A surface that mixes aliphatic side chains with charged and amide groups poses a double problem: a binder must shield the nonpolar parts from water without leaving the polar ones buried and unpaired. Here that surface belongs to diaminopimelate epimerase from Pseudomonadota, possibly a single domain of it, and the binder is a 121-residue nanobody. All structures and outcomes described are computational predictions, and none comes from an experiment.

Target sequence: MKLKFSKMHGLGNDFMVIDGVRQTVSLTPEQIRLLGNRQLGIGFDQLLLVEPAREAGHDFRYRIFNNDGGEVEQCGNGARCFAKFVRDQGLTGKSRIEVETRAA

Starting nanobody: QVQLVESGGGLVQAGDSLRLSCAASGLDIYNYVMGWFRQAPGREREFVASILAALGVEYGTDSVKGRFAISRDNAKNTMYLQMNSLKPEDTAVYYCAALRINKRGREERYWGQGTQVTVSS

Computed backbone of the complex, before any changes:
Amino acid sequence: MKLKFSKMHGLGNDFMVIDGVRQTVSLTPEQIRLLGNRQLGIGFDQLLLVEPAREAGHDFRYRIFNNDGGEVEQCGNGARCFAKFVRDQGLTGKSRIEVETRAA
Amino acid sequence: QVQLVESGGGLVQAGDSLRLSCAASGLDIYNYVMGWFRQAPGREREFVASILAALGVEYGTDSVKGRFAISRDNAKNTMYLQMNSLKPEDTAVYYCAALRINKRGREERYWGQGTQVTVSS
Repeated sequence: MKLKFSKMHGLGNDFMVIDGVRQTVSLTPEQIRLLGNRQLGIGFDQLLLVEPAREAGHDFRYRIFNNDGGEVEQCGNGARCFAKFVRDQGLTGKSRIEVETRAA
Repeated sequence: QVQLVESGGGLVQAGDSLRLSCAASGLDIYNYVMGWFRQAPGREREFVASILAALGVEYGTDSVKGRFAISRDNAKNTMYLQMNSLKPEDTAVYYCAALRINKRGREERYWGQGTQVTVSS
């Protein structure tokens, strides 16, 4: 089965955005580094993984990884791309989305 | 010793299809990002498409979108490039490439010798 994703950009950065709500996704740091390679991989500054929220009262969470494979806390560019991706993919009809974060 | 051997090139007419093969030895294509590049005379080599089989990820440049498809056969350790609706602009030497990042964080990169594709109008 092929991994479905979107290539997006925001404020001078680029992202690989993966819908982890409608597909099961498990990536190692090494796989993220390979995907982020700009010569033969997809190429990105960061990978955004959209997942179902773990806690009641939230709609979604997202996880952010640098192209070195390391997971990081949310940032403004990632949040903007996340919001656009969620709306573009029809994952919610809500005008306001309750988001669970890694730090929370 | 790693070897990548391209085959399947040739002379075809515009609108035709052609399938390129890249047979690998000395590495398992499942564990590498495998890719195709092409170079026309007097031009820089350009990326065409790549596949990371372990994740089922495929990516291709915009100029071949909808016309070329990359695939693999893990049992034969072979990557393919299916080229449809060929145009004279697709005329080039096509190169197979393999990339991974080893445990020390260093890139391991290998190239084939290329196969010629010529598309006549």

Residues are numbered sequentially along each chain, not by an antibody scheme. Each mutation is made in the running best, initially the starting nanobody, which cannot be placed reliably on the target.

## Round 1: Gly56

With glycine 56 mutated to tryptophan, the binder is predicted to bind the target worse. The mutation puts a bulky indole at a flexible point in CDR2, but neither version has a dependable pose, so contacts cannot explain the loss. Glycine stays.

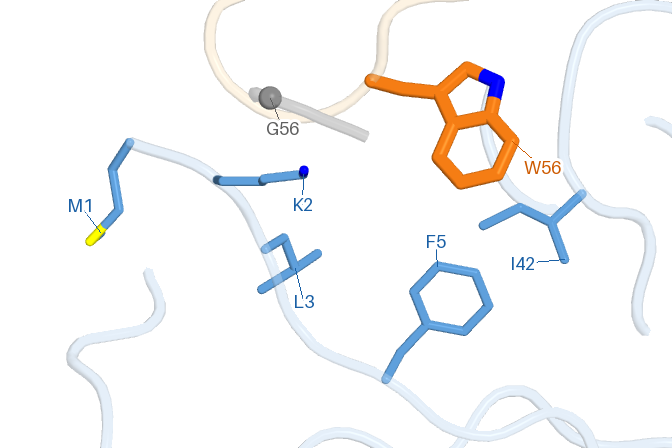
Glycine 56 (gray) to tryptophan (orange), with target Met1, Lys2, Leu3, Phe5 and Ile42 in blue. Here and below, any dashes link polar atoms that lie close in one sampled model; only those that persist from model to model count as bonds in the text.

## Round 2: Leu99

Predicted affinity after mutating leucine 99 to aspartate stands below that of the running best. The placement of this CDR3 residue is uncertain before and after. Trading a hydrophobic side chain for a charge may remove useful nonpolar surface, and leucine is retained.

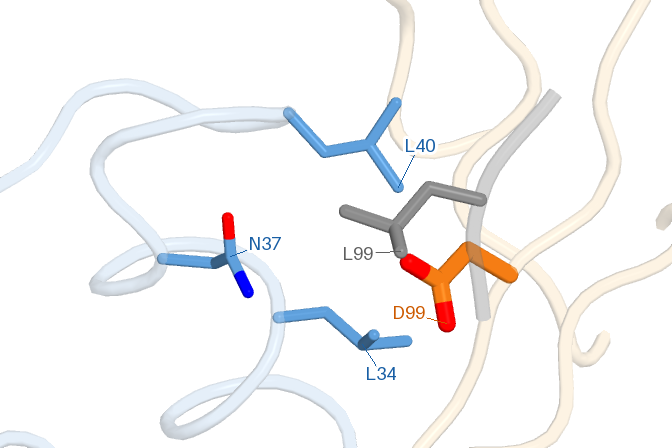
Leucine 99 to aspartate, with target Leu34, Asn37 and Leu40.

## Round 3: Val57

The valine 57 to isoleucine variant is expected to bind about as strongly as the running best. This CDR2 side chain gains a carbon while staying branched and nonpolar, and the binding mode remains unresolved. The mutation is not carried forward.

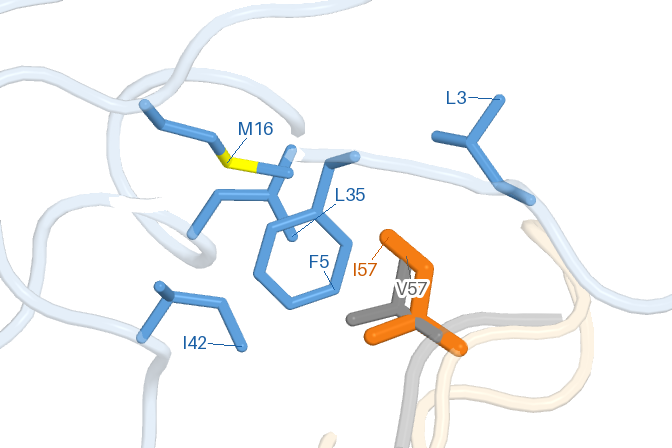
Valine 57 to isoleucine, with target Leu3, Phe5, Met16, Leu35 and Ile42.

## Round 4: Val33

When valine 33 is mutated to methionine, the modelled complex is far tighter. The nanobody now adopts a defined pose, with Met33 of CDR1 lying against target helix residues Leu34 and Leu35 and loop residues Leu40 and Gly41. The longer, flexible side chain probably spans a hydrophobic patch that valine cannot cover. This variant becomes the running best.

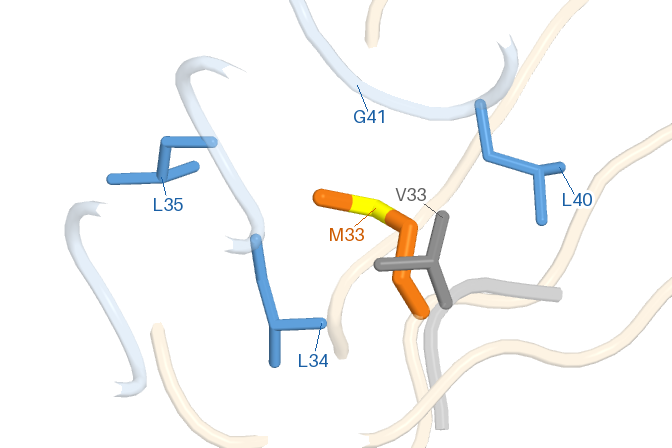
Valine 33 to methionine, with target Leu34, Leu35, Leu40 and Gly41.

## Round 5: Gly56

Modelling glycine 56 to asparagine suggests better binding to the target. Both residues make the same main-chain hydrogen bond to the backbone of target Leu3. Nearby, binder Glu58 gains packing against target Lys2, while binder Val57 loses contact with target Ile42. The benefit may therefore come indirectly, from a small adjustment of CDR2. Asn56 joins Met33 in the running best.

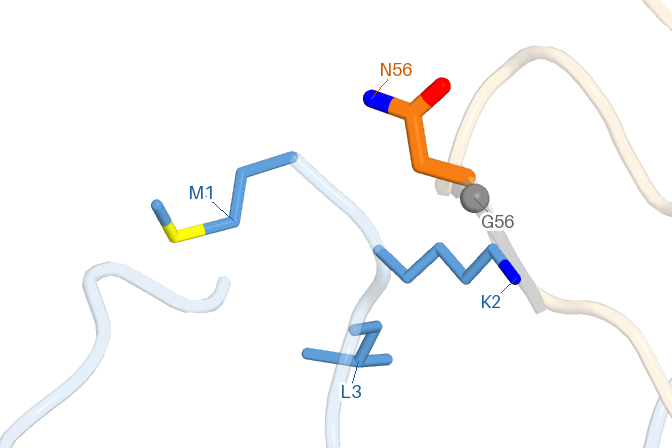
Glycine 56 to asparagine, with target Met1, Lys2 and Leu3.

## Round 6: Ala98

Compared with the running best, the binder carrying alanine 98 to histidine shows a large loss of predicted affinity. The CDR3 alanine only grazes target Leu40, and histidine makes no lasting target contact.

Binder Met33 loses target Leu35, binder Leu52 moves from target Leu34 to Gln31, and binder Leu55 leaves target Gln31 for packing and a backbone hydrogen bond with Leu3. The larger ring seems to disturb the neighbouring loops, and alanine stays.

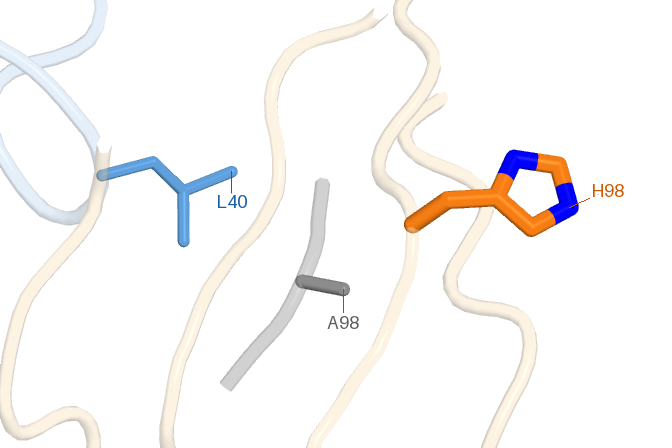
Alanine 98 to histidine, with target Leu40.

## Round 7: Leu99

With leucine 99 mutated to valine, the binder is predicted to bind far worse. Leucine reaches target Leu34, Asn37 and Leu40, whereas valine reaches only Leu40. Binder Leu52 and Ala97 also lose target Leu34 and Leu40, respectively.

New contacts from binder Phe47 to target Gly41, and from binder Asn56 to target Met1 and Lys2, do not compensate. Together with the aspartate result, this suggests a need for both length and hydrophobicity. Leucine is kept.

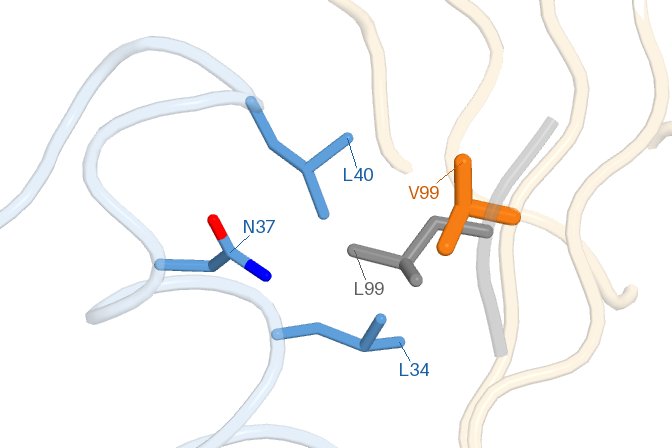
Leucine 99 to valine, with target Leu34, Asn37 and Leu40.

## Round 8: Tyr59

Computed affinity after mutating tyrosine 59 to glycine falls far below that of the running best. The CDR2 tyrosine rests against target Phe5 and Ile42, and without its side chain the nanobody can no longer be placed reliably. The ring probably acts as an anchor, and it is retained.

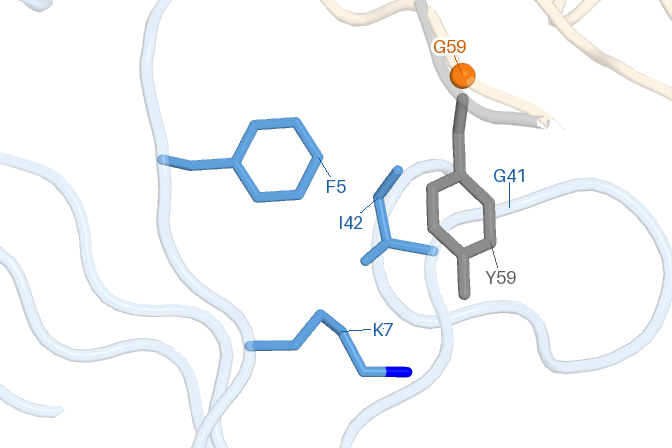
Tyrosine 59 to glycine, with the variant laid onto the earlier pose beside target Phe5, Lys7, Gly41 and Ile42.

## Round 9: Tyr59

The tyrosine 59 to glutamate variant is expected to bind much less strongly. The packing against target Phe5 and Ile42 again gives way to an uncertain pose. A carboxylate is costly to strip of water and is presumably a poor substitute for an aromatic face on these nonpolar residues. Tyrosine stays.

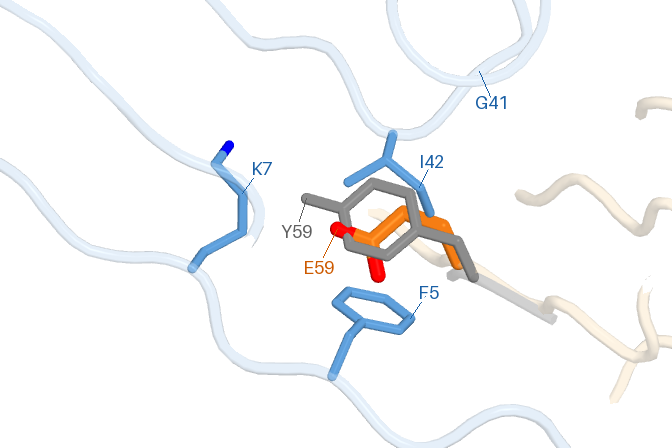
Tyrosine 59 to glutamate, with target Phe5, Lys7, Gly41 and Ile42.

## Round 10: Gly105

When glycine 105 is mutated to asparagine, the modelled complex is far weaker. The CDR3 glycine hydrogen-bonds through its backbone to target Arg33. Asparagine also bonds to Arg33 and adds packing against it, but binder Ile101 loses contact with target Glu30. The loop may depend on a backbone shape that glycine adopts more easily, and the mutation is dropped.

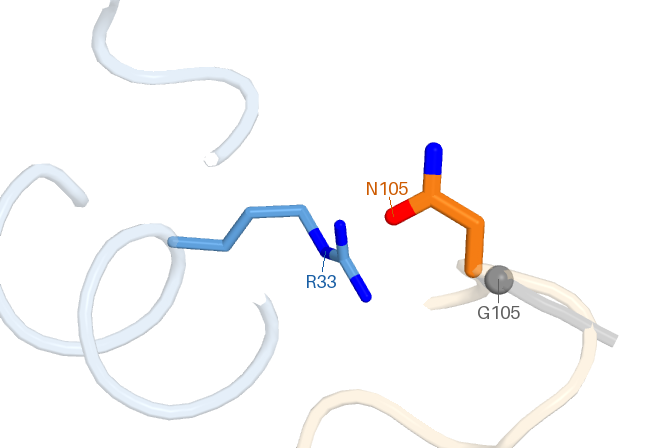
Glycine 105 to asparagine, with target Arg33.

## Round 11: Asn56

Modelling asparagine 56 to arginine suggests much poorer binding. The backbone hydrogen bond with target Leu3 persists and no other contact changes, so the contacts do not account for the result. A positive charge near target Lys2 is one possible cost. Asparagine remains.

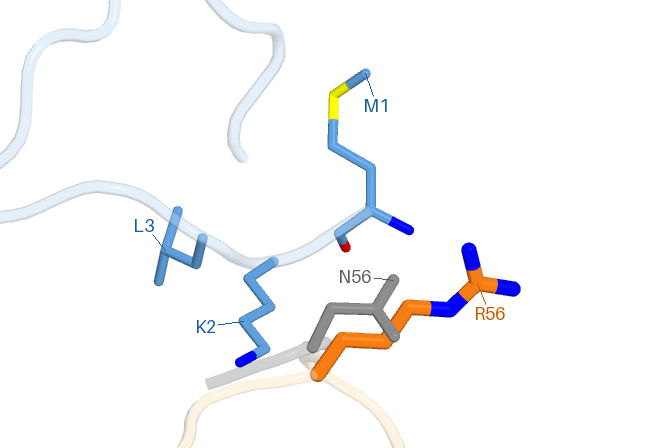
Asparagine 56 to arginine, with target Met1, Lys2 and Leu3.

## Round 12: Met33

Relative to the running best, the binder carrying methionine 33 to isoleucine shows a large drop in predicted affinity. Isoleucine keeps target Leu40 but gives up Leu34 and Leu35, although binder Asn56 picks up contacts with target Met1 and Lys2. Like valine, isoleucine branches close to the backbone and probably lacks the reach to cover the target helix. Methionine is kept.

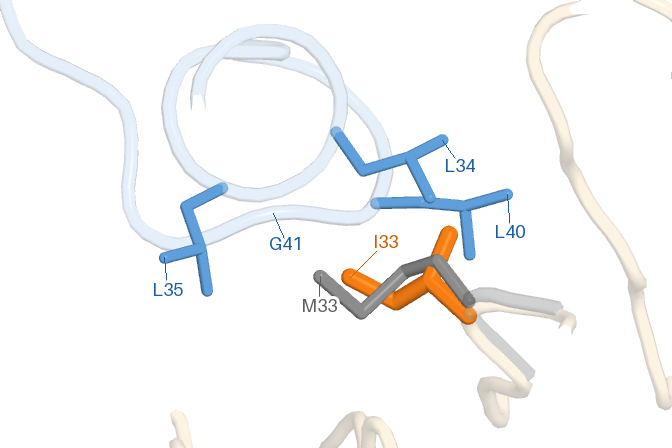
Methionine 33 to isoleucine, with target Leu34, Leu35, Leu40 and Gly41.

## Round 13: Asn56

With asparagine 56 mutated to isoleucine, the binder is predicted to bind far worse. The backbone hydrogen bond to target Leu3 is replaced by packing against target Leu3 and Leu35, and the nanobody sits differently. Burying the new hydrophobic side chain may pull CDR2 out of its backbone pairing. The running best is unchanged.

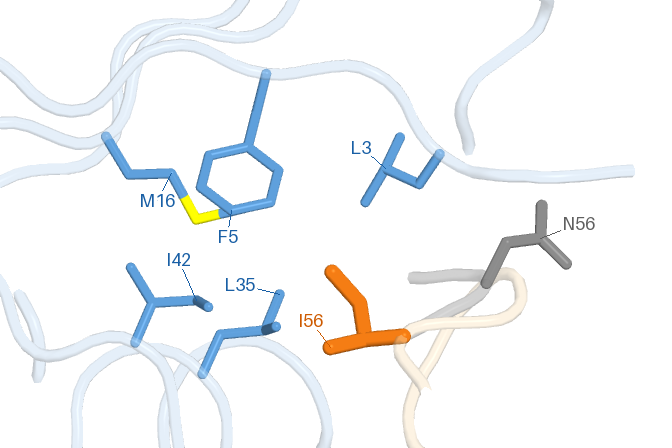
Asparagine 56 to isoleucine, with the old binder laid onto the new pose beside target Leu3, Phe5, Met16, Leu35 and Ile42.

## Round 14: Ile101

Predicted affinity after mutating isoleucine 101 to leucine lies below that of the running best. Both isomers at this CDR3 position contact target Glu30, Arg33 and Leu34. Binder Leu52 loses target Leu34, while binder Ser50, Asn56 and Val57 gain contacts with target Leu40, Met1 and Ile42, respectively. These mixed changes offer no clear explanation, and isoleucine stays.

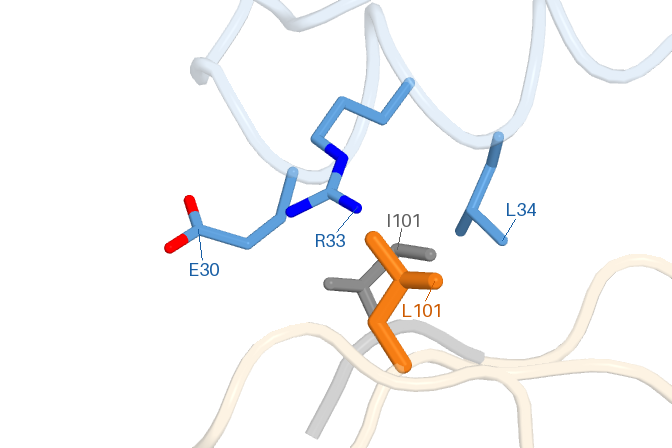
Isoleucine 101 to leucine, with target Glu30, Arg33 and Leu34.

## Round 15: Arg109

The arginine 109 to methionine variant is expected to bind more strongly. This CDR3 position trades a hydrogen bond to target Gln39 for packing against target Leu40, and binder Ser50 also closes against that leucine. Enclosing Leu40 is plausibly worth more than a polar bond that competes with water. Met109 enters the running best.

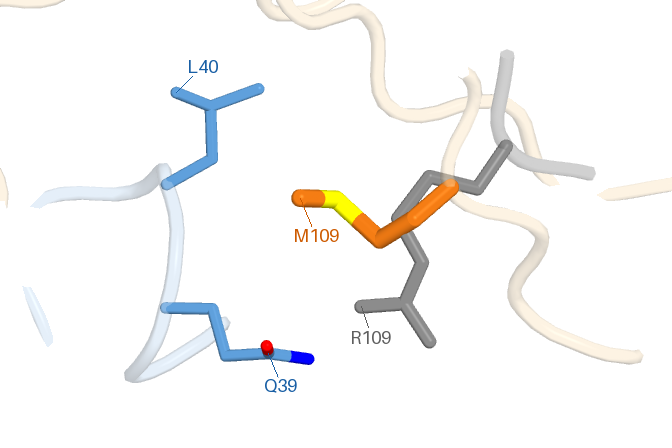
Arginine 109 to methionine, with target Gln39 and Leu40.

## Round 16: Ser50

When serine 50 is mutated to arginine, the computed complex is much weaker. The CDR2 serine touches target Leu40 and hydrogen-bonds to its backbone. Arginine extends the bonding to target Gly41 and the packing to Gly41 and Ile42.

However, binder Phe47 loses target Leu40, binder Leu52 loses target Leu34, and the backbone bond between binder Asn56 and target Leu3 breaks. The long side chain probably wedges the surfaces apart. Serine is retained.

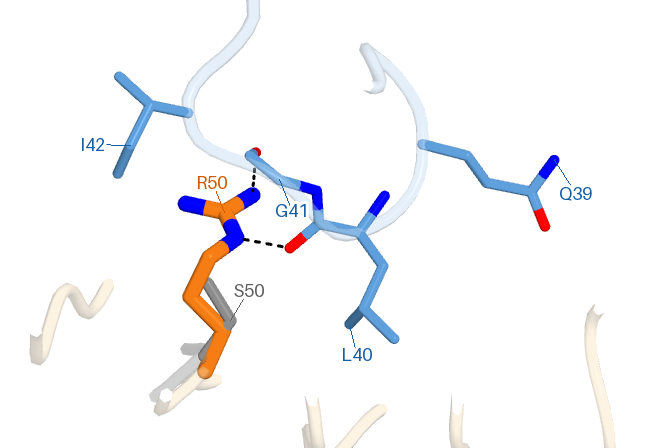
Serine 50 to arginine, with target Gln39, Leu40, Gly41 and Ile42.

## Round 17: Gly35

Modelling glycine 35 to aspartate suggests far poorer binding. Either residue at this CDR1 position makes only glancing contact with target Leu40. With aspartate, binder Met33 loses target Leu40 and Gly41, and binder Ser50 loses its hydrogen bond to the Leu40 backbone.

Binder Phe47 and Leu52 gain contacts with target Gly41 and Gln31, respectively, but the added charge and bulk probably spoil the space that receives Leu40. Glycine stays.

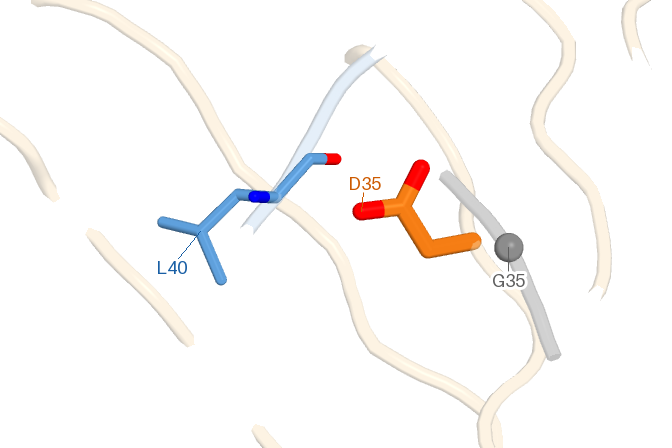
Glycine 35 to aspartate, with target Leu40.

## The resulting design

The best design overall carries valine 33 to methionine, glycine 56 to asparagine and arginine 109 to methionine. It is predicted to bind far better than the starting nanobody, and its interface is modelled with confidence.

Final sequence: QVQLVESGGGLVQAGDSLRLSCAASGLDIYNYMMGWFRQAPGREREFVASILAALNVEYGTDSVKGRFAISRDNAKNTMYLQMNSLKPEDTAVYYCAALRINKRGREEMYWGQGTQVTVSS

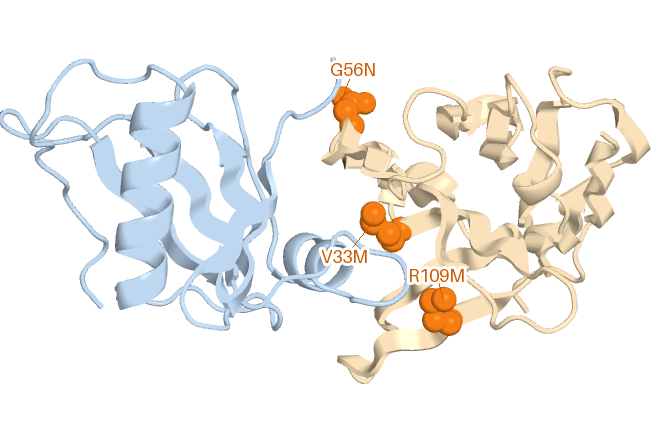
The whole final complex, with the target in pale blue, the binder in pale orange and the side chains that differ from the start as orange spheres.

## What the predictions favor

The predictions favor a largely nonpolar cradle around target Leu40, formed by binder Met33, Ala97, Leu99 and Met109 together with framework Phe37 and Phe47. Reach appears to matter along with hydrophobicity: Met33 and Leu99 bridge from Leu40 to the target helix, which the beta-branched isoleucine at 33 and valine at 99 fail to do. Small binder residues are preferred nearby, namely Gly35, Ala98 and Ser50, the last of which bonds to the Leu40 backbone.

In CDR2, the models favor an aromatic Tyr59 against target Phe5 and Ile42. Binder Leu52, Leu55 and Val57 provide aliphatic cover around target Leu35, and binder Glu58 forms a salt bridge with target Lys2. At position 56, whose backbone pairs with target Leu3, asparagine is the preferred residue among those tried. In CDR3, Ile101 lies along the target helix, Gly105 bonds through its backbone to target Arg33, and Glu107 hydrogen-bonds to target Asn37.

The predictions disfavor charge or bulk at the small positions around target Leu40, shorter bridging side chains, removal of the Tyr59 ring and replacement of Gly105 by asparagine. They also weigh against mutations that add local contacts at the expense of the backbone pairing with target Leu3.